The starting design is a nanobody that sits with all three of its CDR loops against its target, an SMI1/KNR4 family protein from Pseudomonadota. Nothing here is measured experimentally: all structures and binding effects are computational predictions.

Target sequence: MNKTILLDRGFDLNKPADISVIQDTMKEYDFTIPVSYVEFLLISNGLYAENFVLLEAEEIFQRNKDYEIDLYLPEYIIIGDDNGGIAILMEFKTGNIYANGLGSLLPEDLKFQSKSLEEFLLNENPSVKY

Starting nanobody: QVQLVESGGGPVEAGGSLRLSCAASGRNAGYNDMAWFRQAPGKEREFLSVLHVIPARTSIADSVKGRFTMSRDPAKITVYLQMNGLKPEDTAVYYCAALLLSLDDDLRGPSDYDDWGQGTQVTVSS

Structure prediction before any mutation:
Amino acid sequence: MNKTILLDRGFDLNKPADISVIQDTMKEYDFTIPVSYVEFLLISNGLYAENFVLLEAEEIFQRNKDYEIDLYLPEYIIIGDDNGGIAILMEFKTGNIYANGLGSLLPEDLKFQSKSLEEFLLNENPSVKY
Amino acid sequence: QVQLVESGGGPVEAGGSLRLSCAASGRNAGYNDMAWFRQAPGKEREFLSVLHVIPARTSIADSVKGRFTMSRDPAKITVYLQMNGLKPEDTAVYYCAALLLSLDDDLRGPSDYDDWGQGTQVTVSS
Repeated sequence: MNKTILLDRGFDLNKPADISVIQDTMKEYDFTIPVSYVEFLLISNGLYAENFVLLEAEEIFQRNKDYEIDLYLPEYIIIGDDNGGIAILMEFKTGNIYANGLGSLLPEDLKFQSKSLEEFLLNENPSVKY
Repeated sequence: QVQLVESGGGPVEAGGSLRLSCAASGRNAGYNDMAWFRQAPGKEREFLSVLHVIPARTSIADSVKGRFTMSRDPAKITVYLQMNGLKPEDTAVYYCAALLLSLDDDLRGPSDYDDWGQGTQVTVSS
């Protein structure tokens, strides 16, 4: 994923996350952040887009803990939301992007969004389709 | 916090080949930059190769380039060192080392790494 391409698409990128924050989150909380999301955080520490938000390195552990994702959807991580009640999730194994209701988080309510975060962001009208 | 176990060492004739394995375990084991070092008797640890997680790339020391190749399994919990054209001067203890996610391009010193395996002996006879 390339910073210049994201800027050309009109995203207002944050400063890159500090790698030490990512390392500390994974070590101290015994928490995993998928490689493809780490790569994004090193371009922009989260994102505040028109139709969605992506979590900062400092936020991601607590958000996932609060929703108990390791119990309900252990193969997934919440990486953001639609500025409302719909979570954006990444599957650990594939990096595929899904949506689910924050009040649901049931496997049967997962809705595929894209094959990668890059594909999700580079879509002509990036938004959660739920 | 990553635990590393090397295997695959042993005696080998000059010109022969060996494949060393390093099994990593622990939370986030697959998210570590992984390196191979070796230490011959009376010498300092010598950097051989590193496989970076971000961006995914491999670097190898000039001294073994063309003979040694580093790779990782699809699950990213085991790394390998394929050693071809072995020489008596390759006789050493071979070590695996790990560092959780780094952007440093210069991970060639032993002090750069947090976790180490016990080592596996390679002995190349002439």

Residues are numbered sequentially along each chain, not by an antibody scheme. The site is built on two target helices, one bearing Ile19, Gln23 and Met26, the other Val35, Val38, Glu39 and Leu42, with a loop between them.

From the binder's CDR3, Leu100, Leu101 and Leu103 lie against the helices, and Asp114 pairs with target Lys27. Ile54 of CDR2 rests on the second helix. In CDR1, Asn28 and Tyr31 reach the connecting loop, while Arg27 pairs with target Asp30. Each variant is compared with its parent, the best design so far.

## Variant 1: positions 31 and 114

What happens with histidine in place of Tyr31 and asparagine in place of Asp114?

Result: Predicted binding is essentially unchanged, and the starting design remains the parent. His31 keeps tyrosine's packing on target Met26 and Val35, and trades Thr32 and Pro34 for a hydrogen bond to the Ile33 backbone. Neutral Asn114 gives up the salt bridge to target Lys27. Either these changes matter little or they offset each other.

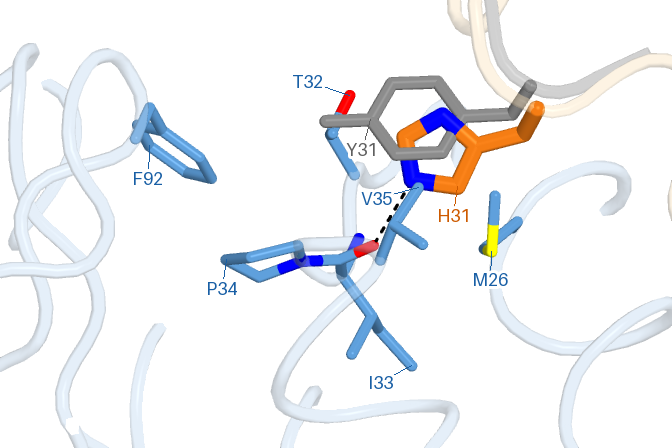
Histidine in place of Tyr31 near target Met26 and Thr32 to Val35, with the old side chain gray, the new one orange and target residues blue. Here and below, any dashes link polar atoms that lie close in one sampled model; a bond that most other predictions lack is treated as absent in the text.

## Variant 2: positions 28 and 54

How does the binder fare with histidine in place of Asn28 and threonine in place of Ile54?

Result: The pair scores below the parent and has no reliable pose. Asn28 had hydrogen-bonded to target Thr32 and the backbone of Met26 and Phe31, which a ring may not manage. Threonine offers less hydrophobic surface to target Val35 and Val38. Either could be responsible.

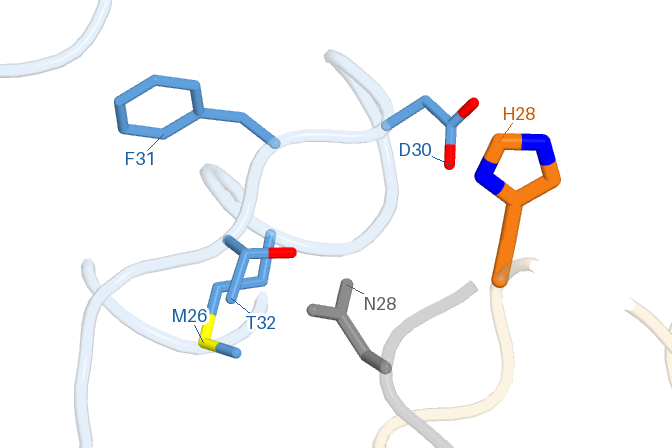
Histidine in place of Asn28, laid onto the parent's pose beside target Met26, Asp30, Phe31 and Thr32.

## Variant 3: position 54

What does tryptophan in place of Ile54 do?

Result: It is predicted to diminish binding. Isoleucine packs on target Val35, Val38 and Glu39, whereas tryptophan keeps Glu39 and reaches Leu42 but leaves both valines. The broad ring probably fits them less closely than a compact, branched side chain.

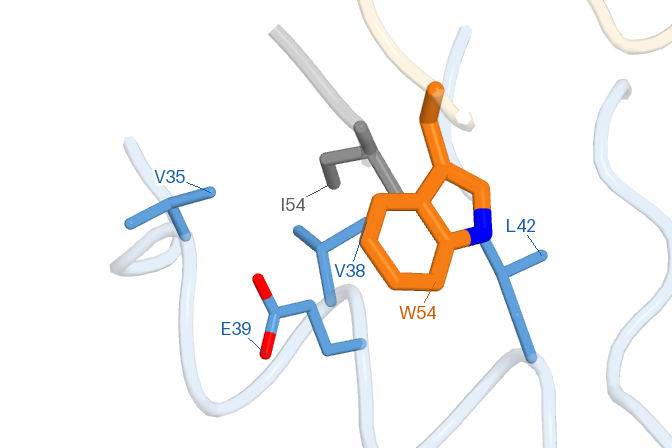
Tryptophan in place of Ile54, with target Val35, Val38, Glu39 and Leu42.

## Variant 4: position 54

And glycine in place of Ile54?

Result: Predicted binding is greatly reduced, and the binder cannot be placed with confidence. Glycine has no side chain to cover target Val35 and Val38, and it may also loosen CDR2.

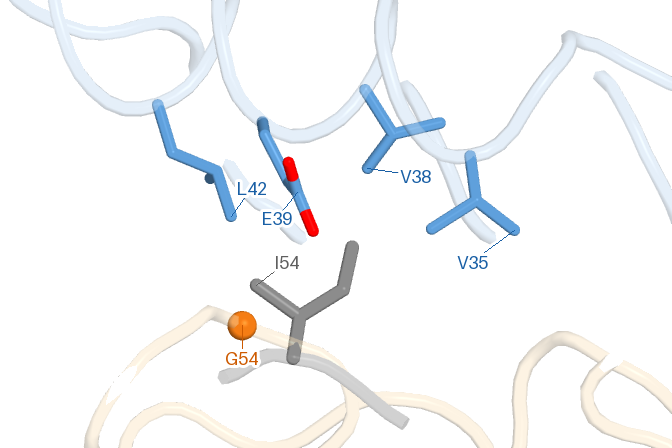
Glycine in place of Ile54, with target Val35, Val38, Glu39 and Leu42.

## Variant 5: position 102

What is the effect of threonine in place of Ser102, in CDR3?

Result: The calculation disfavors it. Serine has no lasting contact with the target, and threonine only grazes Ile19 and Gln23. Next door, binder Leu101 loses target Met26, so the added methyl group may disturb the loop's seating, though the contacts do not settle this.

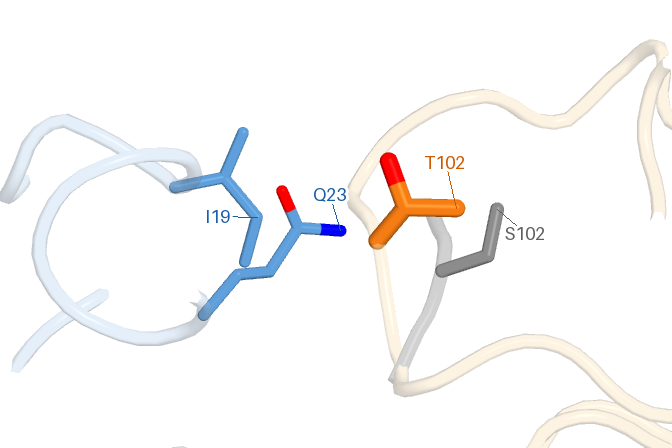
Threonine in place of Ser102, near target Ile19 and Gln23.

## Variant 6: position 101

How does threonine in place of Leu101 compare?

Result: It comes out far behind in the prediction, with no dependable pose. Leucine spans the target's two helices, touching Met26 and Val38, while its backbone bonds to Gln23. Threonine is probably too short and polar for this hydrophobic spot.

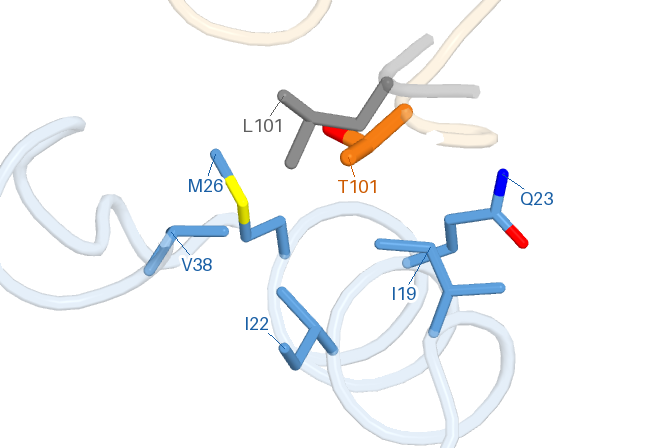
Threonine in place of Leu101, laid onto the parent's pose near target Gln23, Met26 and Val38.

## Variant 7: position 103

What follows from phenylalanine in place of Leu103?

Result: This variant scores far below the parent, and its placement is uncertain. Leucine nestles against target Ile19 and Leu42. Phenylalanine is also hydrophobic, so its larger, flatter shape is the likely difficulty.

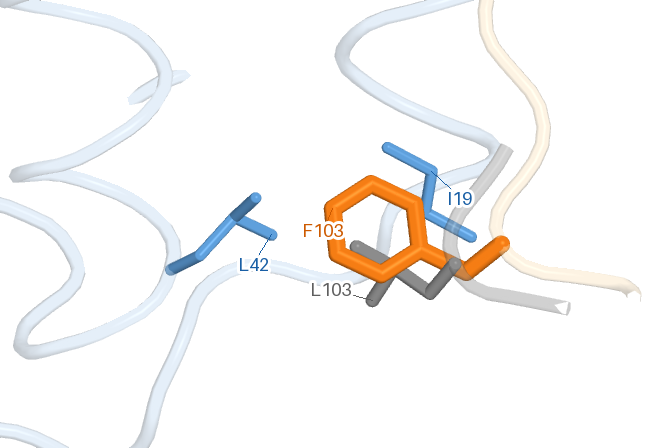
Phenylalanine in place of Leu103, with target Ile19 and Leu42.

## Variant 8: positions 31 and 99

What happens with aspartate in place of Tyr31 and valine in place of Leu99?

Result: Predicted binding is improved, and this variant becomes the parent. Asp31 keeps only target Met26 from the patch tyrosine covered, and neither residue at 99 steadily touches the target. Binder Ile54 gains target Leu42, and binder Leu101 moves from Met26 to Ile19. The loops may settle better, but the contacts give no clear explanation, and neither substitution can be credited alone.

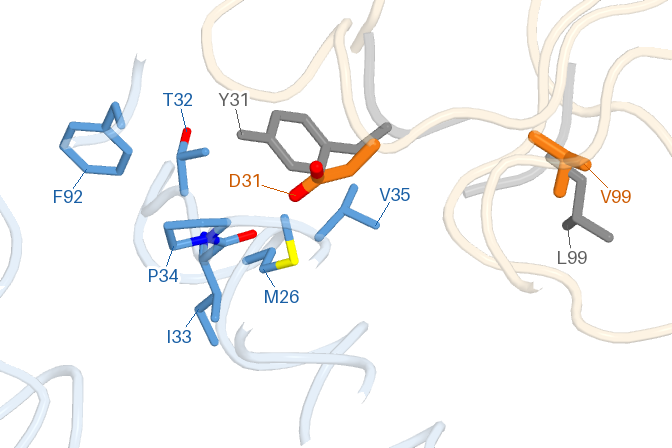
Aspartate in place of Tyr31 and valine in place of Leu99, with target Met26, Thr32 to Val35 and Phe92.

## Variant 9: position 100

What does tyrosine in place of Leu100 do?

Result: It is predicted to boost binding and is carried into the new parent, alongside Asp31 and Val99. Leucine lay on target Gln23, Met26 and Lys27, its backbone bonded to Gln23. Tyrosine packs on Met26 and Thr32 and hydrogen-bonds to the backbone of Ile33. A ring with a polar tip plausibly suits this spot, where hydrophobic surface adjoins accessible backbone.

The whole pose shifts. Binder Asp31 and Leu101 now touch target Val35, and the backbone of binder Ser102 bonds to Gln23. Binder Arg27 leaves target Asp30 for Pro74 and Glu75.

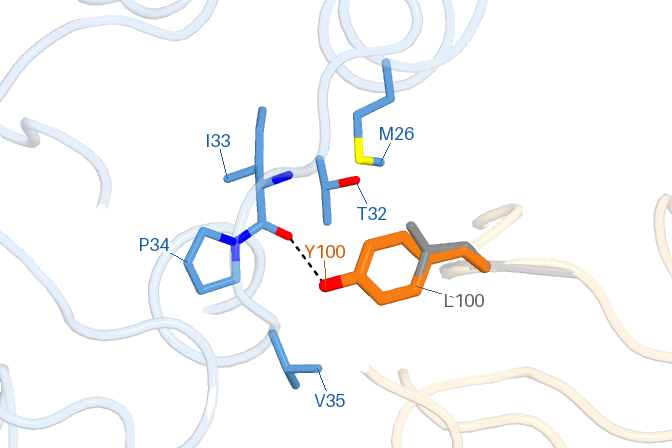
Tyrosine in place of Leu100, with the old binder laid onto the new pose near target Met26, Thr32 and Ile33.

## Variant 10: position 31

How does the binder fare with valine in place of Asp31?

Result: The calculation strongly disfavors it. Valine adds target Met26 to aspartate's contact with Val35, but the pose shifts, and binder Tyr100 loses both Thr32 and its bond to Ile33. Valine may be competing for the surface that tyrosine needs.

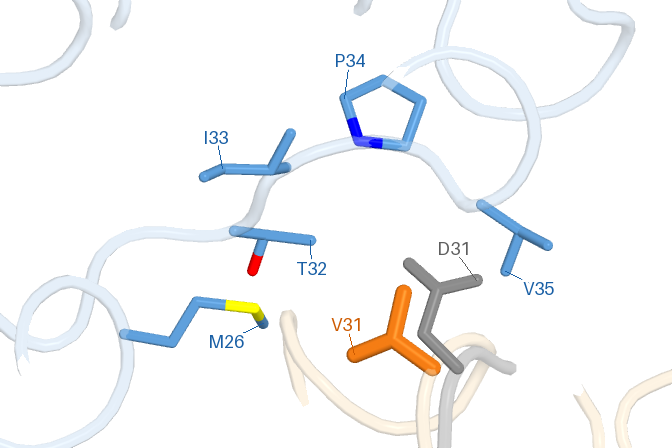
Valine in place of Asp31, with the old binder laid onto the new pose near target Met26 and Thr32 to Val35.

## Variant 11: positions 100 and 103

What about alanine in place of Tyr100 together with glycine in place of Leu103?

Result: Predicted binding is sharply reduced, and no convincing pose emerges. The pair removes the ring on target Met26 and Thr32, along with the leucine that now covers Ile19, Ile22 and Val38. Lost packing is the likely cause, though each substitution's share is unknown.

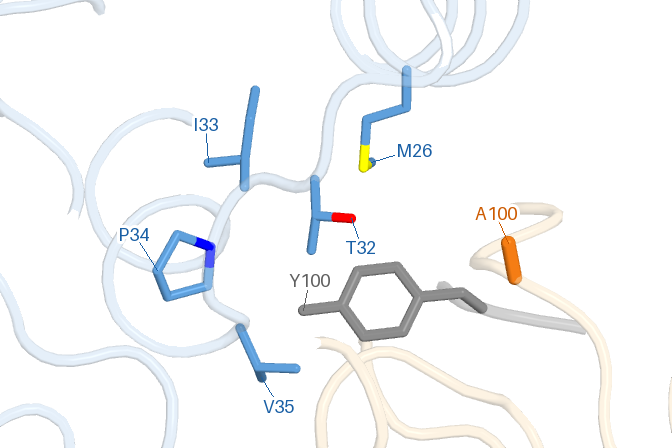
Alanine in place of Tyr100, with target Met26 and Thr32 to Val35.

## Variant 12: position 103

What is the effect of glutamine in place of Leu103?

Result: It falls far behind the parent in the prediction, without a trustworthy pose. Glutamine is near leucine in size, but its amide would find no hydrogen-bond partners in the side chains of target Ile19, Ile22 and Val38. Taken with phenylalanine, this suggests that both shape and hydrophobicity matter here.

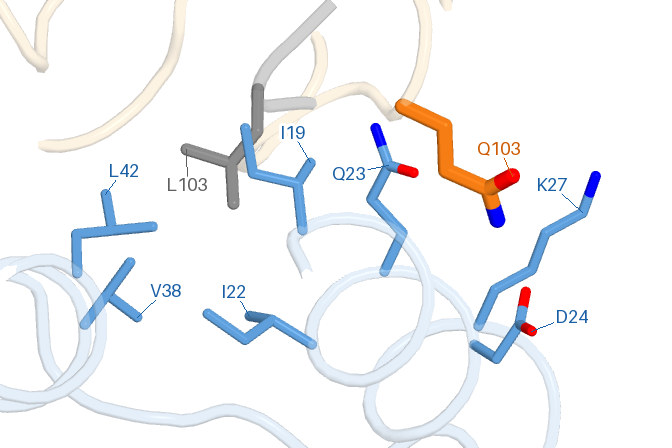
Glutamine in place of Leu103, laid onto the parent's pose near target Ile19, Ile22, Gln23 and Val38.

## Variant 13: positions 27 and 54

What follows from tyrosine in place of Arg27 and lysine in place of Ile54?

Result: The pair scores far below the parent, and its pose is unresolved. Tyrosine cannot reproduce arginine's salt bridge to target Glu75. Lysine could in principle pair with target Glu39, but it brings a charge to the valines that isoleucine covered. The two effects cannot be separated here.

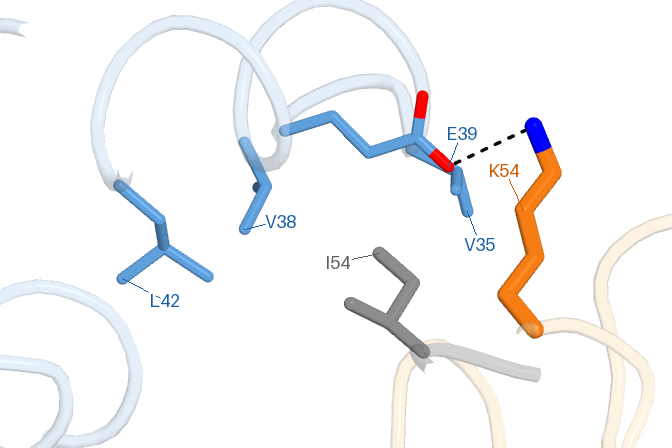
Lysine in place of Ile54, with target Val35, Val38, Glu39 and Leu42.

## Variant 14: position 27

How does methionine in place of Arg27 compare?

Result: Predicted binding is about the same, and the parent stays. Methionine makes no persistent target contact, giving up the salt bridge to Glu75 and a hydrogen bond to the Pro74 backbone. These links seem to add little, perhaps because water competes for them. That points toward Lys54 as the greater problem in the previous variant, without proving it.

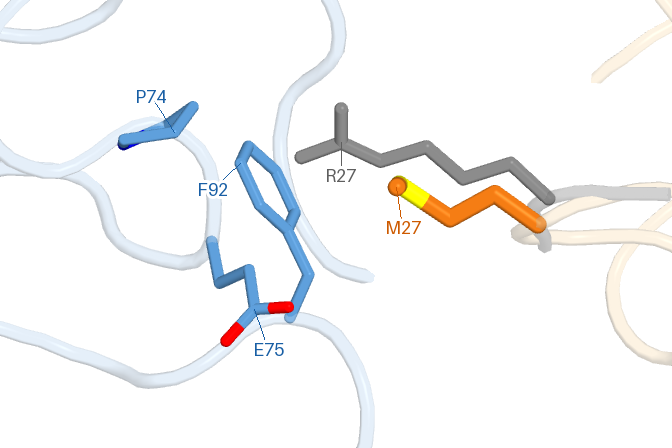
Methionine in place of Arg27, with target Pro74, Glu75 and Phe92.

## Variant 15: position 101

What does glutamate in place of Leu101 do?

Result: It is predicted to diminish binding greatly. Leucine packs on target Val35 and Val38, while glutamate keeps only Val35. Binder Tyr100 also loses target Met26, and binder Asp104 loses its hydrogen bond to Gln23. New backbone bonds elsewhere apparently cannot offset a charge against hydrophobic surface.

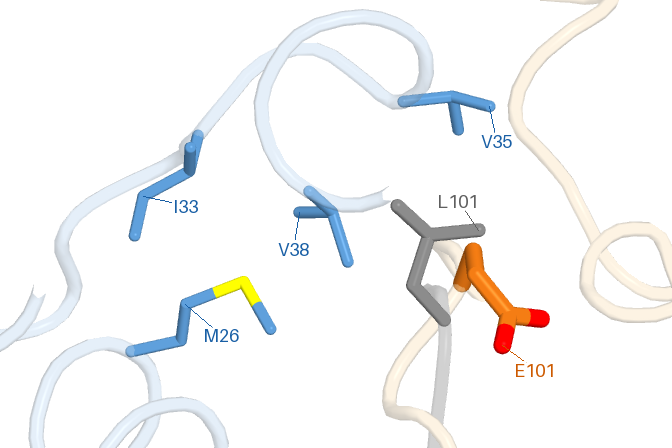
Glutamate in place of Leu101, with target Met26, Ile33, Val35 and Val38.

## Variant 16: positions 28 and 100

What happens with tyrosine in place of Asn28 and histidine in place of Tyr100?

Result: The combination is strongly disfavored by the calculation. Tyr28 packs on target Thr32 and Phe92, which asparagine only brushes in the parent. His100 retains Thr32 and the bond to Ile33 but misses Met26. Leaving that methionine uncovered may be costly, although Tyr28 could also contribute.

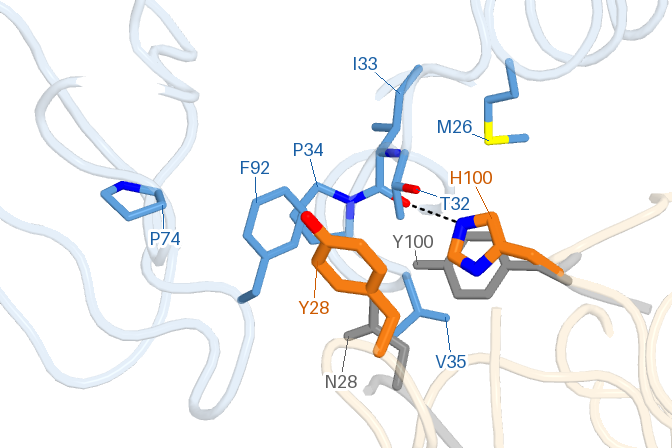
Histidine in place of Tyr100 and tyrosine in place of Asn28, with target Met26, Thr32, Ile33 and Phe92.

## Variant 17: positions 28 and 102

How does the binder fare with aspartate in place of Asn28 and tyrosine in place of Ser102?

Result: It comes out far behind in the prediction. Asp28, like asparagine, just skims target Thr32 and Phe92. Tyr102 packs on target Gln23, whose hydrogen bonds to binder positions 102 and 104 give way to one with the Leu103 backbone. As with threonine, extra bulk at 102 may unsettle the loop, but the new charge at 28 is not ruled out.

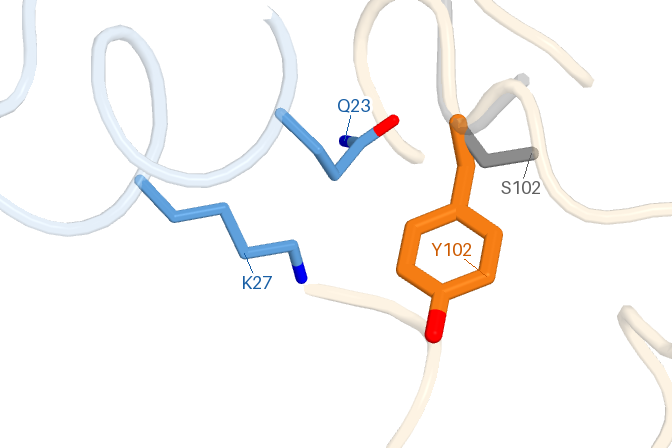
Tyrosine in place of Ser102, with target Gln23 and Lys27.

## Variant 18: positions 100 and 103

What about leucine in place of Tyr100 and methionine in place of Leu103?

Result: This variant scores far below the parent. The pose slides back toward the starting arrangement, with Leu100 on target Met26 and Lys27 and the bond to Ile33 gone. Met103 touches target Ile19 and Leu42 instead of Ile19, Ile22 and Val38. Undoing the tyrosine substitution probably explains part of the drop; methionine's own effect is unknown.

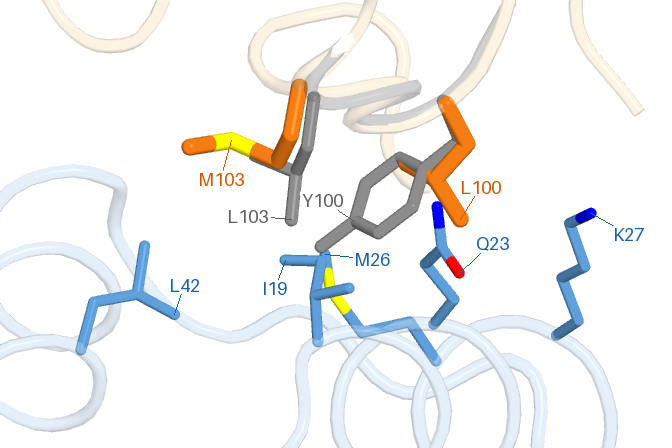
Leucine in place of Tyr100 and methionine in place of Leu103, with the old binder laid onto the new pose near target Ile19, Met26, Lys27 and Leu42.

## The design carried forward

The best design overall is variant 9, with aspartate in place of Tyr31, valine in place of Leu99 and tyrosine in place of Leu100. It scores far above the starting design, and its predicted interface is moderately confident.

Final nanobody: QVQLVESGGGPVEAGGSLRLSCAASGRNAGDNDMAWFRQAPGKEREFLSVLHVIPARTSIADSVKGRFTMSRDPAKITVYLQMNGLKPEDTAVYYCAAVYLSLDDDLRGPSDYDDWGQGTQVTVSS

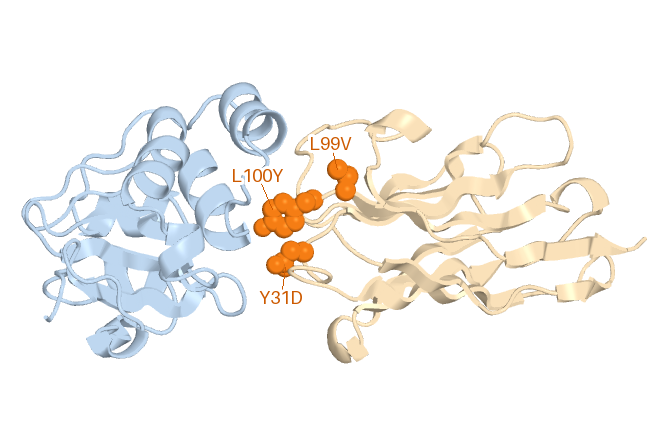
The whole final complex, with the target pale blue, the binder pale orange and side chains that differ from the start as orange spheres.

## What the target wants

The predictions favor medium-sized, branched hydrophobic side chains against the target's helices: binder Ile54 on Val35, Val38 and Glu39, Leu101 on Val35 and Val38, and Leu103 on Ile19, Ile22 and Val38. At binder position 100 they favor tyrosine, which both covers target Met26 and bonds to the Ile33 backbone.

Around this core, small polar residues fare best in the calculations. Binder Ser102 and Asp104 hydrogen-bond to target Gln23, and aspartate is preferred to valine at 31, seemingly because it leaves Tyr100 in position. The salt bridge from binder Arg27 appears dispensable.

The predictions argue against large rings at 54 or 103, glycine at 54, polar or charged groups at 101 or 103, and added bulk at 102. A new contact is unlikely to help if it displaces the core side chains.